Student: How does this starting minibinder sit on its target, a DUF402 domain-containing protein from an Anaerolineales bacterium?

Target: MRPRATAQSWRIKPMPAQTHALLIAGTYSSQEMQQIALGFIPVDQQDRWFLYFADGWLHVHRSWTGTCIFQLQLTPAEDGGFQTETLIVNRDPAEYRMTDDEYNVALVSYLIDHLLLNRFAELPLPGKMSDADAARHRQHVMGSKPGGSIRLNIVNGQ

Starting binder: MIAEDIENMSEDEIKALLREVVQYLESNGNYDFEFDDGEVITLSDIYDLIDIIEEEDEDDPQRRAMIDEFIKELLEDILEAL

A model of the two together, with the target as the first chain:
């Protein structure tokens, strides 16, 4: 049984004030919720995510920067399981610039299935990508080898 | 070309070079780095990562190794983008 993650298990940043909220439909059994509530503490140099569950919310952080990307509300259901309600997505352009709701919902679902439930799941892609670009995206998002595509930007007003 | 051969650099040399590159960028403008998935890493984030390694993370060698590997990968990506 992996150790239960808490907000003190990793160096993290708070969710910034600039966010986007949406409602998503989903359910998890009581057995699945037992695994989700443990979260995920990085243990390998290729682990790119830290997740912890507290006070009805699953907090989803990048491991290296501590940036909070998602907060997912999970509430008890009548059958002893849990249901998803609100997904909060980071919209501070200094931290996270992915605004595609379908991608973000697919990514948080993938992280739960893959990291917390130990299931096969297909990593979502942000739009159409060549095979080479998709491989670099997987590497950056989930780890393995270096090679993420990076751009240097000048931030206006500075 | 020792500066281009990151594989042969010590951990301390990698951190020092990354700090120099970030200081250069900071003095020449307000820059950040954006990955294809929309994640952003600012110059301030890079300073924070280097400082965490130097100040606080001696008790967790796996966490230190993870941050060291990220710093090496980030330096390689930044140098290729310049």

Tutor: Its two strands and their connecting loop lie against the target's Arg62, Arg97, His140 and the stretch from Ser149 to Val155. Its third and fourth helices reach the target's Trp10, Arg11, Lys13 and Trp64. Every structure and every shift in binding here is computed, not measured.

Student: What happens with isoleucine in place of the binder's Asn30, phenylalanine in place of both Val40 and Arg63, and valine in place of Leu82?

Tutor: That variant scores far below the starting design, which remains the incumbent. Val40 originally rests against the target's Ala94, Glu95 and Arg97, and Arg63 against its Trp10 and Arg11. The variant cannot be placed reliably, so its contacts and the responsible change are unknown.

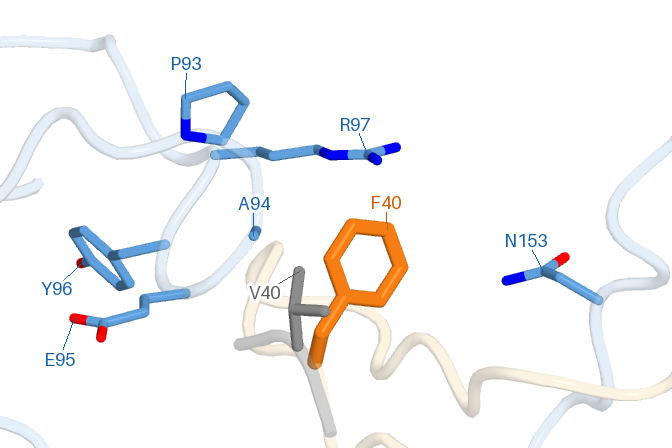
Phenylalanine in place of Val40 near the target's Ala94, Glu95 and Arg97, with the old side chain gray, the new one orange and target residues blue. These views use one predicted model apiece and draw its polar contacts as dashes; a bond that most other predictions lack is treated as absent in the text.

Student: And methionine in place of Phe70, in the fourth helix?

Tutor: It is superior by the score and becomes the incumbent. Phenylalanine touches the target's Trp64, while methionine also reaches its Trp10 and Gln45. A flexible hydrophobic chain may fit this surface better than a rigid ring. The pose shifts too, giving up contacts with the target's Leu152 and Val155, so the benefit may not be purely local.

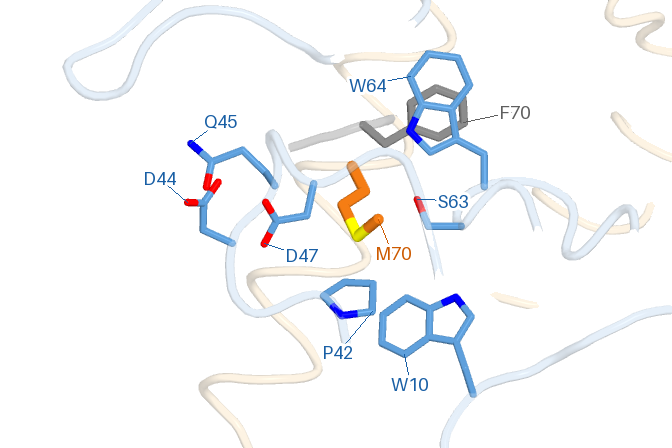
Methionine in place of Phe70, with the target's Trp10, Gln45 and Trp64.

Student: What about glycine in place of Ala65, in the same helix?

Tutor: It scores level with the incumbent and is not kept. Neither residue makes lasting contact with the target.

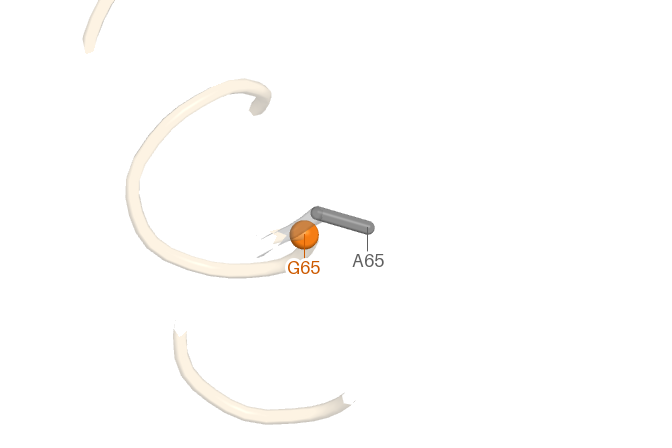
Glycine in place of Ala65, with no target residue near enough to draw.

Student: Suppose we have tyrosine in place of Asp32, isoleucine in place of Glu34, methionine in place of Val40 and serine in place of Glu80.

Tutor: The result is far inferior by the score. The binder's Asp32 and Glu34, on the first strand, both form salt bridges with the target's Arg97, which their uncharged replacements cannot. Met40 keeps valine's contacts, while Ser80 only grazes the target's Arg136. Lost charge pairing is a plausible cause, though no change is isolated.

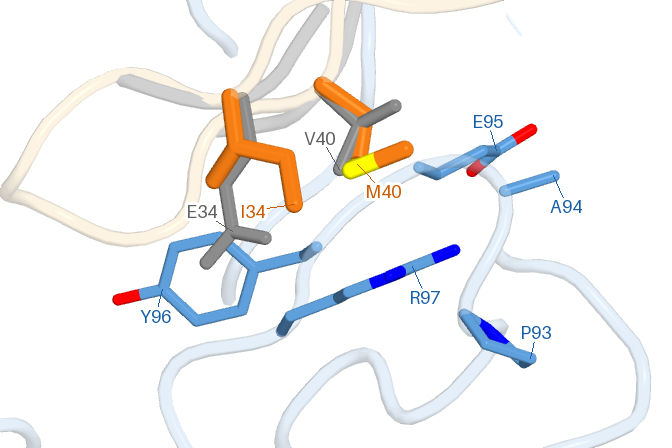
Methionine in place of Val40 and isoleucine in place of Glu34, near the target's Ala94, Glu95 and Arg97.

Student: How about arginine in place of Ala3, leucine in place of Gln62, glutamate in place of Arg63 and isoleucine in place of Met66?

Tutor: This scores above the incumbent and replaces it, carrying all four changes forward with Met70. The binder's Gln62 has no steady partner in the outgoing design, whereas Leu62 lies against the target's Trp10 and Pro42 through Gln45. Glu63 puts a negative charge where a positive one stood, forming a salt bridge with the target's Arg11. Ile66 keeps the target's Trp10, trading Pro42 through Asp44 for Gln45 and Trp64. Arg3, like alanine, stays off the interface.

The pose also shifts, bringing the binder's Phe35 and Glu39 against the target's Trp64. Hydrophobic cover and charge matching may both help, but the credit belongs to the set.

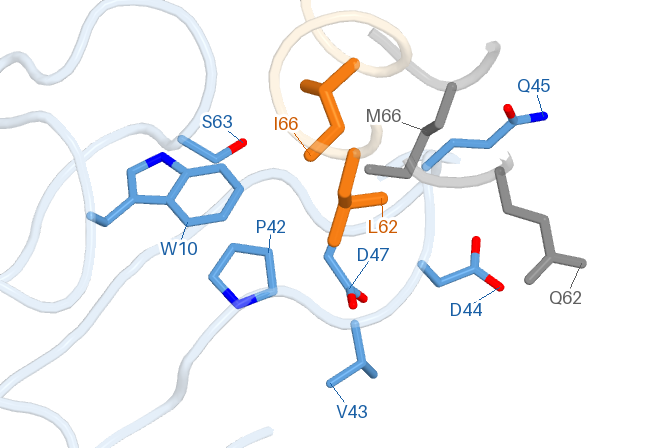
Isoleucine in place of Met66 and leucine in place of Gln62, with the old binder overlaid on the new pose beside the target's Trp10 and Pro42 through Gln45.

Student: What does glutamine in place of Phe35 do?

Tutor: The variant falls far below the incumbent. From the first strand, phenylalanine presses against the target's Trp64 and His140. Glutamine loses Trp64 and merely brushes the target's Arg62, His140 and Ser149. As this is the only change, it suggests that a polar amide is a poor substitute for a hydrophobic ring against these aromatic side chains.

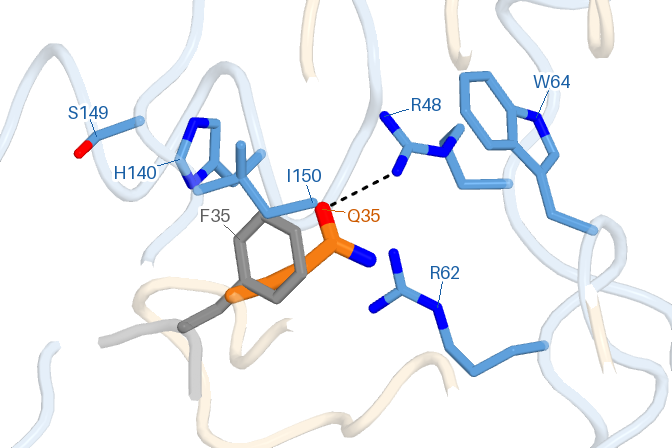
Glutamine in place of Phe35, with the target's Arg62, Trp64, His140 and Ser149.

Student: And aspartate in place of Glu34, histidine in place of Asp36, and tyrosine in place of both Val40 and Glu69?

Tutor: By the score, that is much inferior. Asp34 keeps its charge but loses the salt bridge to the target's Arg97, perhaps for lack of reach. His36 only skims the target's Met129. Tyr69 retains a hydrogen bond to the target's Gln46 but gives up the salt bridge to its Arg48. Tyr40 adds a hydrogen bond to Arg97, which does not rescue the combination.

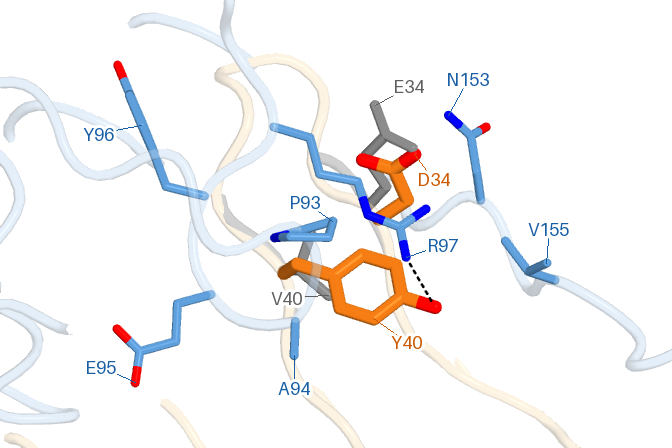
Tyrosine in place of Val40 and aspartate in place of Glu34, near the target's Glu95, Arg97 and Asn153.

Student: Take glutamine in place of Asp37, leucine in place of Ile52, glycine in place of Ala65 and asparagine in place of Ile67.

Tutor: It scores well below the incumbent, and its position on the target is uncertain. In the incumbent, Asp37 touches the target's Val141, Ile52 its Arg11 and Ile67 its Trp64. Polar asparagine might suit that tryptophan poorly, but the contacts cannot settle the cause.

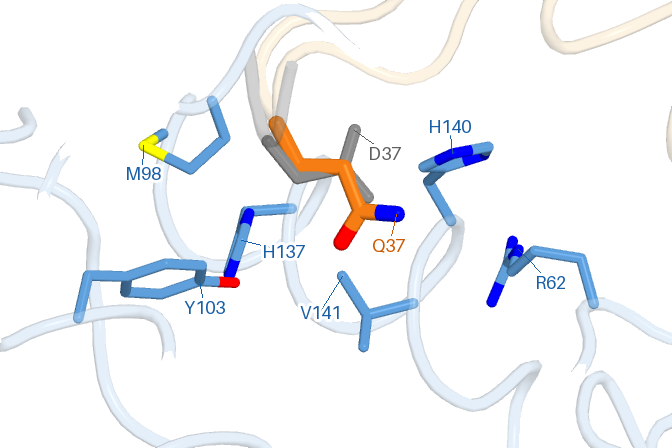
Glutamine in place of Asp37, near the target's Arg62, His140 and Val141.

Student: What about arginine in place of Lys72?

Tutor: The score is about the same, so lysine stays. This fourth-helix position keeps its positive charge, and neither residue engages the target consistently.

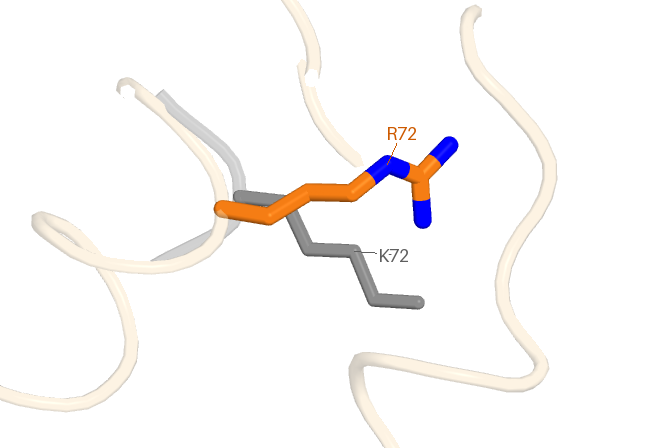
Arginine in place of Lys72, with no target residue close enough to show.

Student: And aspartate in place of Asn30?

Tutor: It roughly ties with the incumbent, which stands. This binder loop residue meets the target's Val155 in the starting pose, but now has no steady partner as either amide or acid.

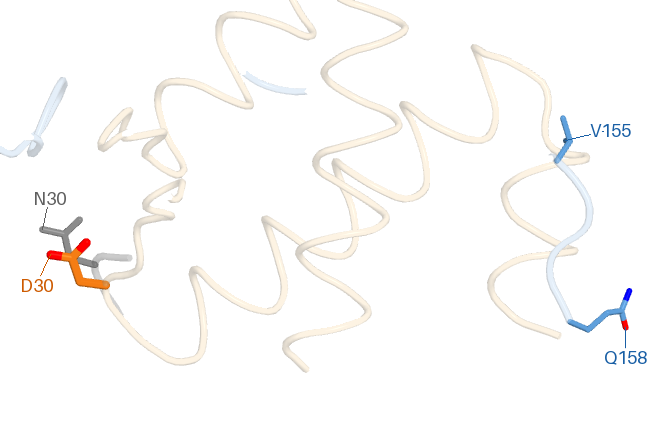
Aspartate in place of Asn30, with the target's Val155 and Gln158.

Student: Consider threonine in place of Phe35, tryptophan in place of Val40, serine in place of Ile66 and asparagine in place of Ile67.

Tutor: This one is greatly inferior by the score. The binder's Phe35, Ile66 and Ile67 all touch the target's Trp64 in the incumbent, and all become polar, while position 40 grows much bulkier. Stripping that hydrophobic cover could explain the drop, but no dependable pose emerges to check it against.

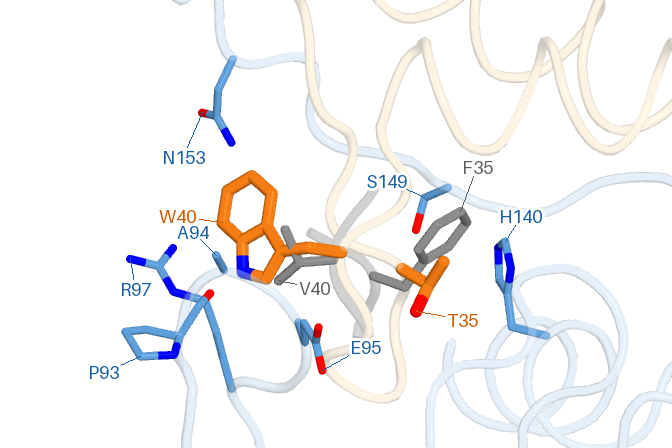
Tryptophan in place of Val40 and threonine in place of Phe35, with the target's Glu95, Arg97 and His140.

Student: How does glutamate in place of Asn30 fare?

Tutor: The score hardly moves, and asparagine stays. The longer acid makes only glancing contact with the target's Asn156, consistent with a loop position that contributes little in this pose.

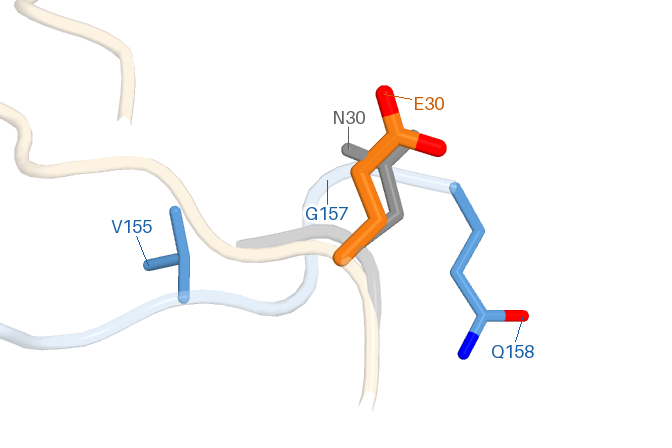
Glutamate in place of Asn30, with the target's Val155, Gly157 and Gln158.

Student: What about leucine in place of Phe35, alanine in place of Ile41, phenylalanine in place of Glu69 and asparagine in place of Asp77?

Tutor: Together they score far below the incumbent, and the binding arrangement is unresolved. The binder's Phe35 and Ile41, which both contact the target's Trp64, become smaller. Phe69 cannot reproduce glutamate's bonds to the target's Gln46 and Arg48, while Asp77 has no stable contact to lose. Leucine's own effect at position 35 remains unknown.

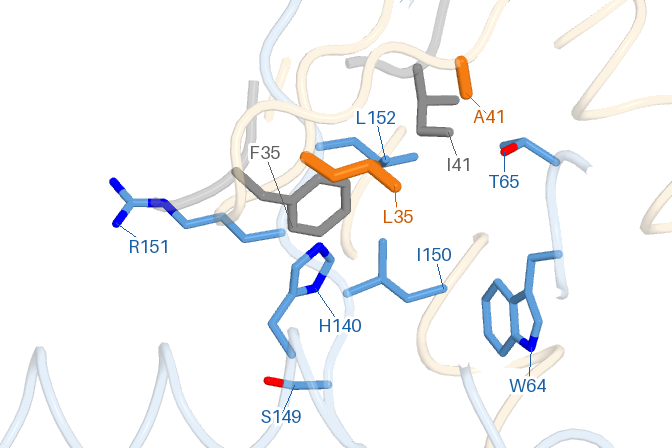
Leucine in place of Phe35 and alanine in place of Ile41, near the target's Trp64, Thr65 and His140.

Student: And isoleucine in place of Asp36, in the loop between the strands?

Tutor: It scores on a par with the incumbent and is not adopted. Isoleucine keeps aspartate's contact with the target's Met129, reaches its Asp133 and His137, and makes a backbone hydrogen bond with its Ser149. The added contacts bring no clear gain in predicted binding.

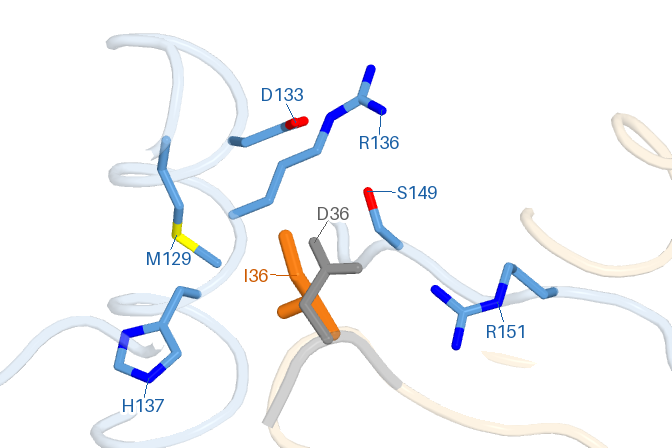
Isoleucine in place of Asp36, with the target's Met129, Asp133, His137 and Ser149.

Student: Suppose there is asparagine in place of Arg3, arginine in place of both Glu34 and Ile52, and aspartate in place of Glu39.

Tutor: That variant is inferior by a wide margin. Arg34 replaces a salt bridge with a positive charge beside the target's Arg97, and Arg52 puts another beside the target's Arg11, which loses its bridge to the binder's Glu63. Asp39 holds the target's Arg62 and His140 but loses its Trp64. Position 3 still makes no steady contact. Repulsion is a likely contributor, though it is not tested separately.

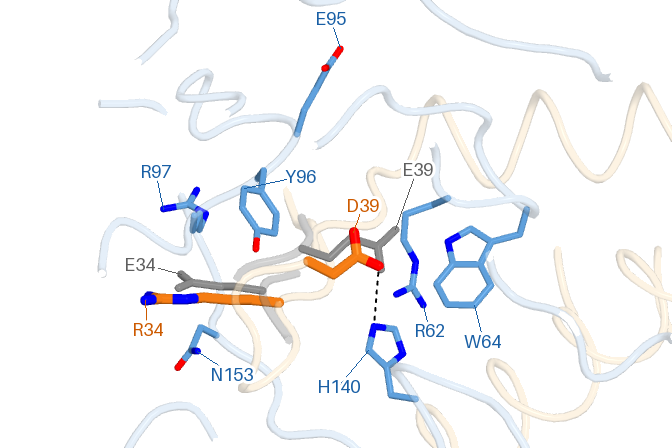
Aspartate in place of Glu39 and arginine in place of Glu34, with the target's Arg62, Trp64, Arg97 and His140.

Student: What about glutamate in place of Val40?

Tutor: It scores far below the incumbent. Glutamate keeps valine's contacts, including the backbone hydrogen bond to the target's Glu95, and adds a salt bridge to its Arg97, so the contacts do not explain the loss. Perhaps this strand position prefers a compact, beta-branched residue. Every larger replacement tried appears in a much inferior variant, though only glutamate is tested alone.

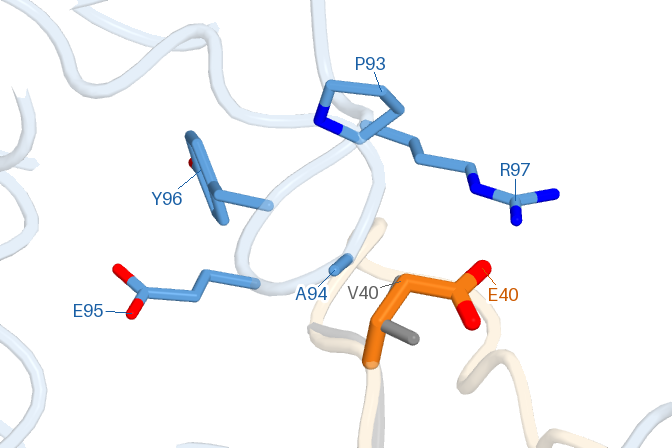
Glutamate in place of Val40, with the target's Ala94, Glu95 and Arg97.

Student: Which design is best overall?

Tutor: The one carrying Arg3, Leu62, Glu63, Ile66 and Met70. It scores far above the start, and its interface is predicted with confidence.

Final binder: MIREDIENMSEDEIKALLREVVQYLESNGNYDFEFDDGEVITLSDIYDLIDIIEEEDEDDPLERAIIDEMIKELLEDILEAL

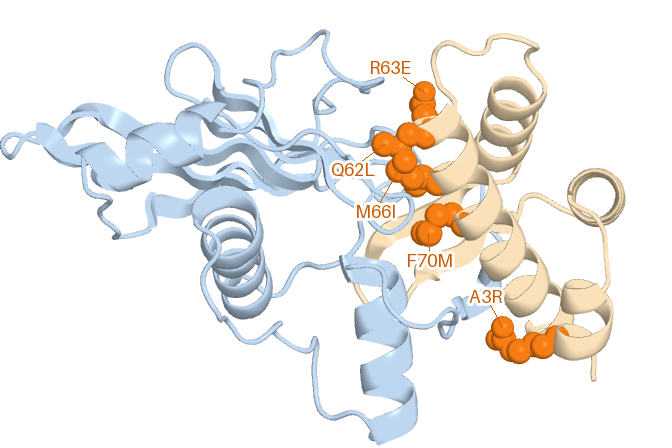
The final complex, with the target pale blue, the binder pale orange and side chains that differ from the start as orange spheres.

Student: So what does this target want from a binder?

Tutor: The predictions favor hydrophobic cover for the target's Trp64, supplied by the binder's Phe35, Ile41, Leu49, Ile66, Ile67 and Met70, with Leu62 and Ile66 against the target's Trp10. Single changes support phenylalanine over glutamine at binder position 35, methionine over phenylalanine at 70, and valine over glutamate at 40, where the backbone pairs with the target's Glu95.

They also favor acids facing the target's positive charges: the binder's Asp32 and Glu34 with Arg97, Glu39 with Arg62, Asp45 with Lys13, Glu63 with Arg11, and Glu69 with Arg48. That evidence comes from the modelled contacts and from combined changes. Binder positions 30, 36, 65 and 72 tolerate the single changes tried. The predictions argue against polar or smaller replacements for the hydrophobic residues around the target's Trp64, positive charges beside its Arg11 or Arg97, and larger side chains at binder position 40.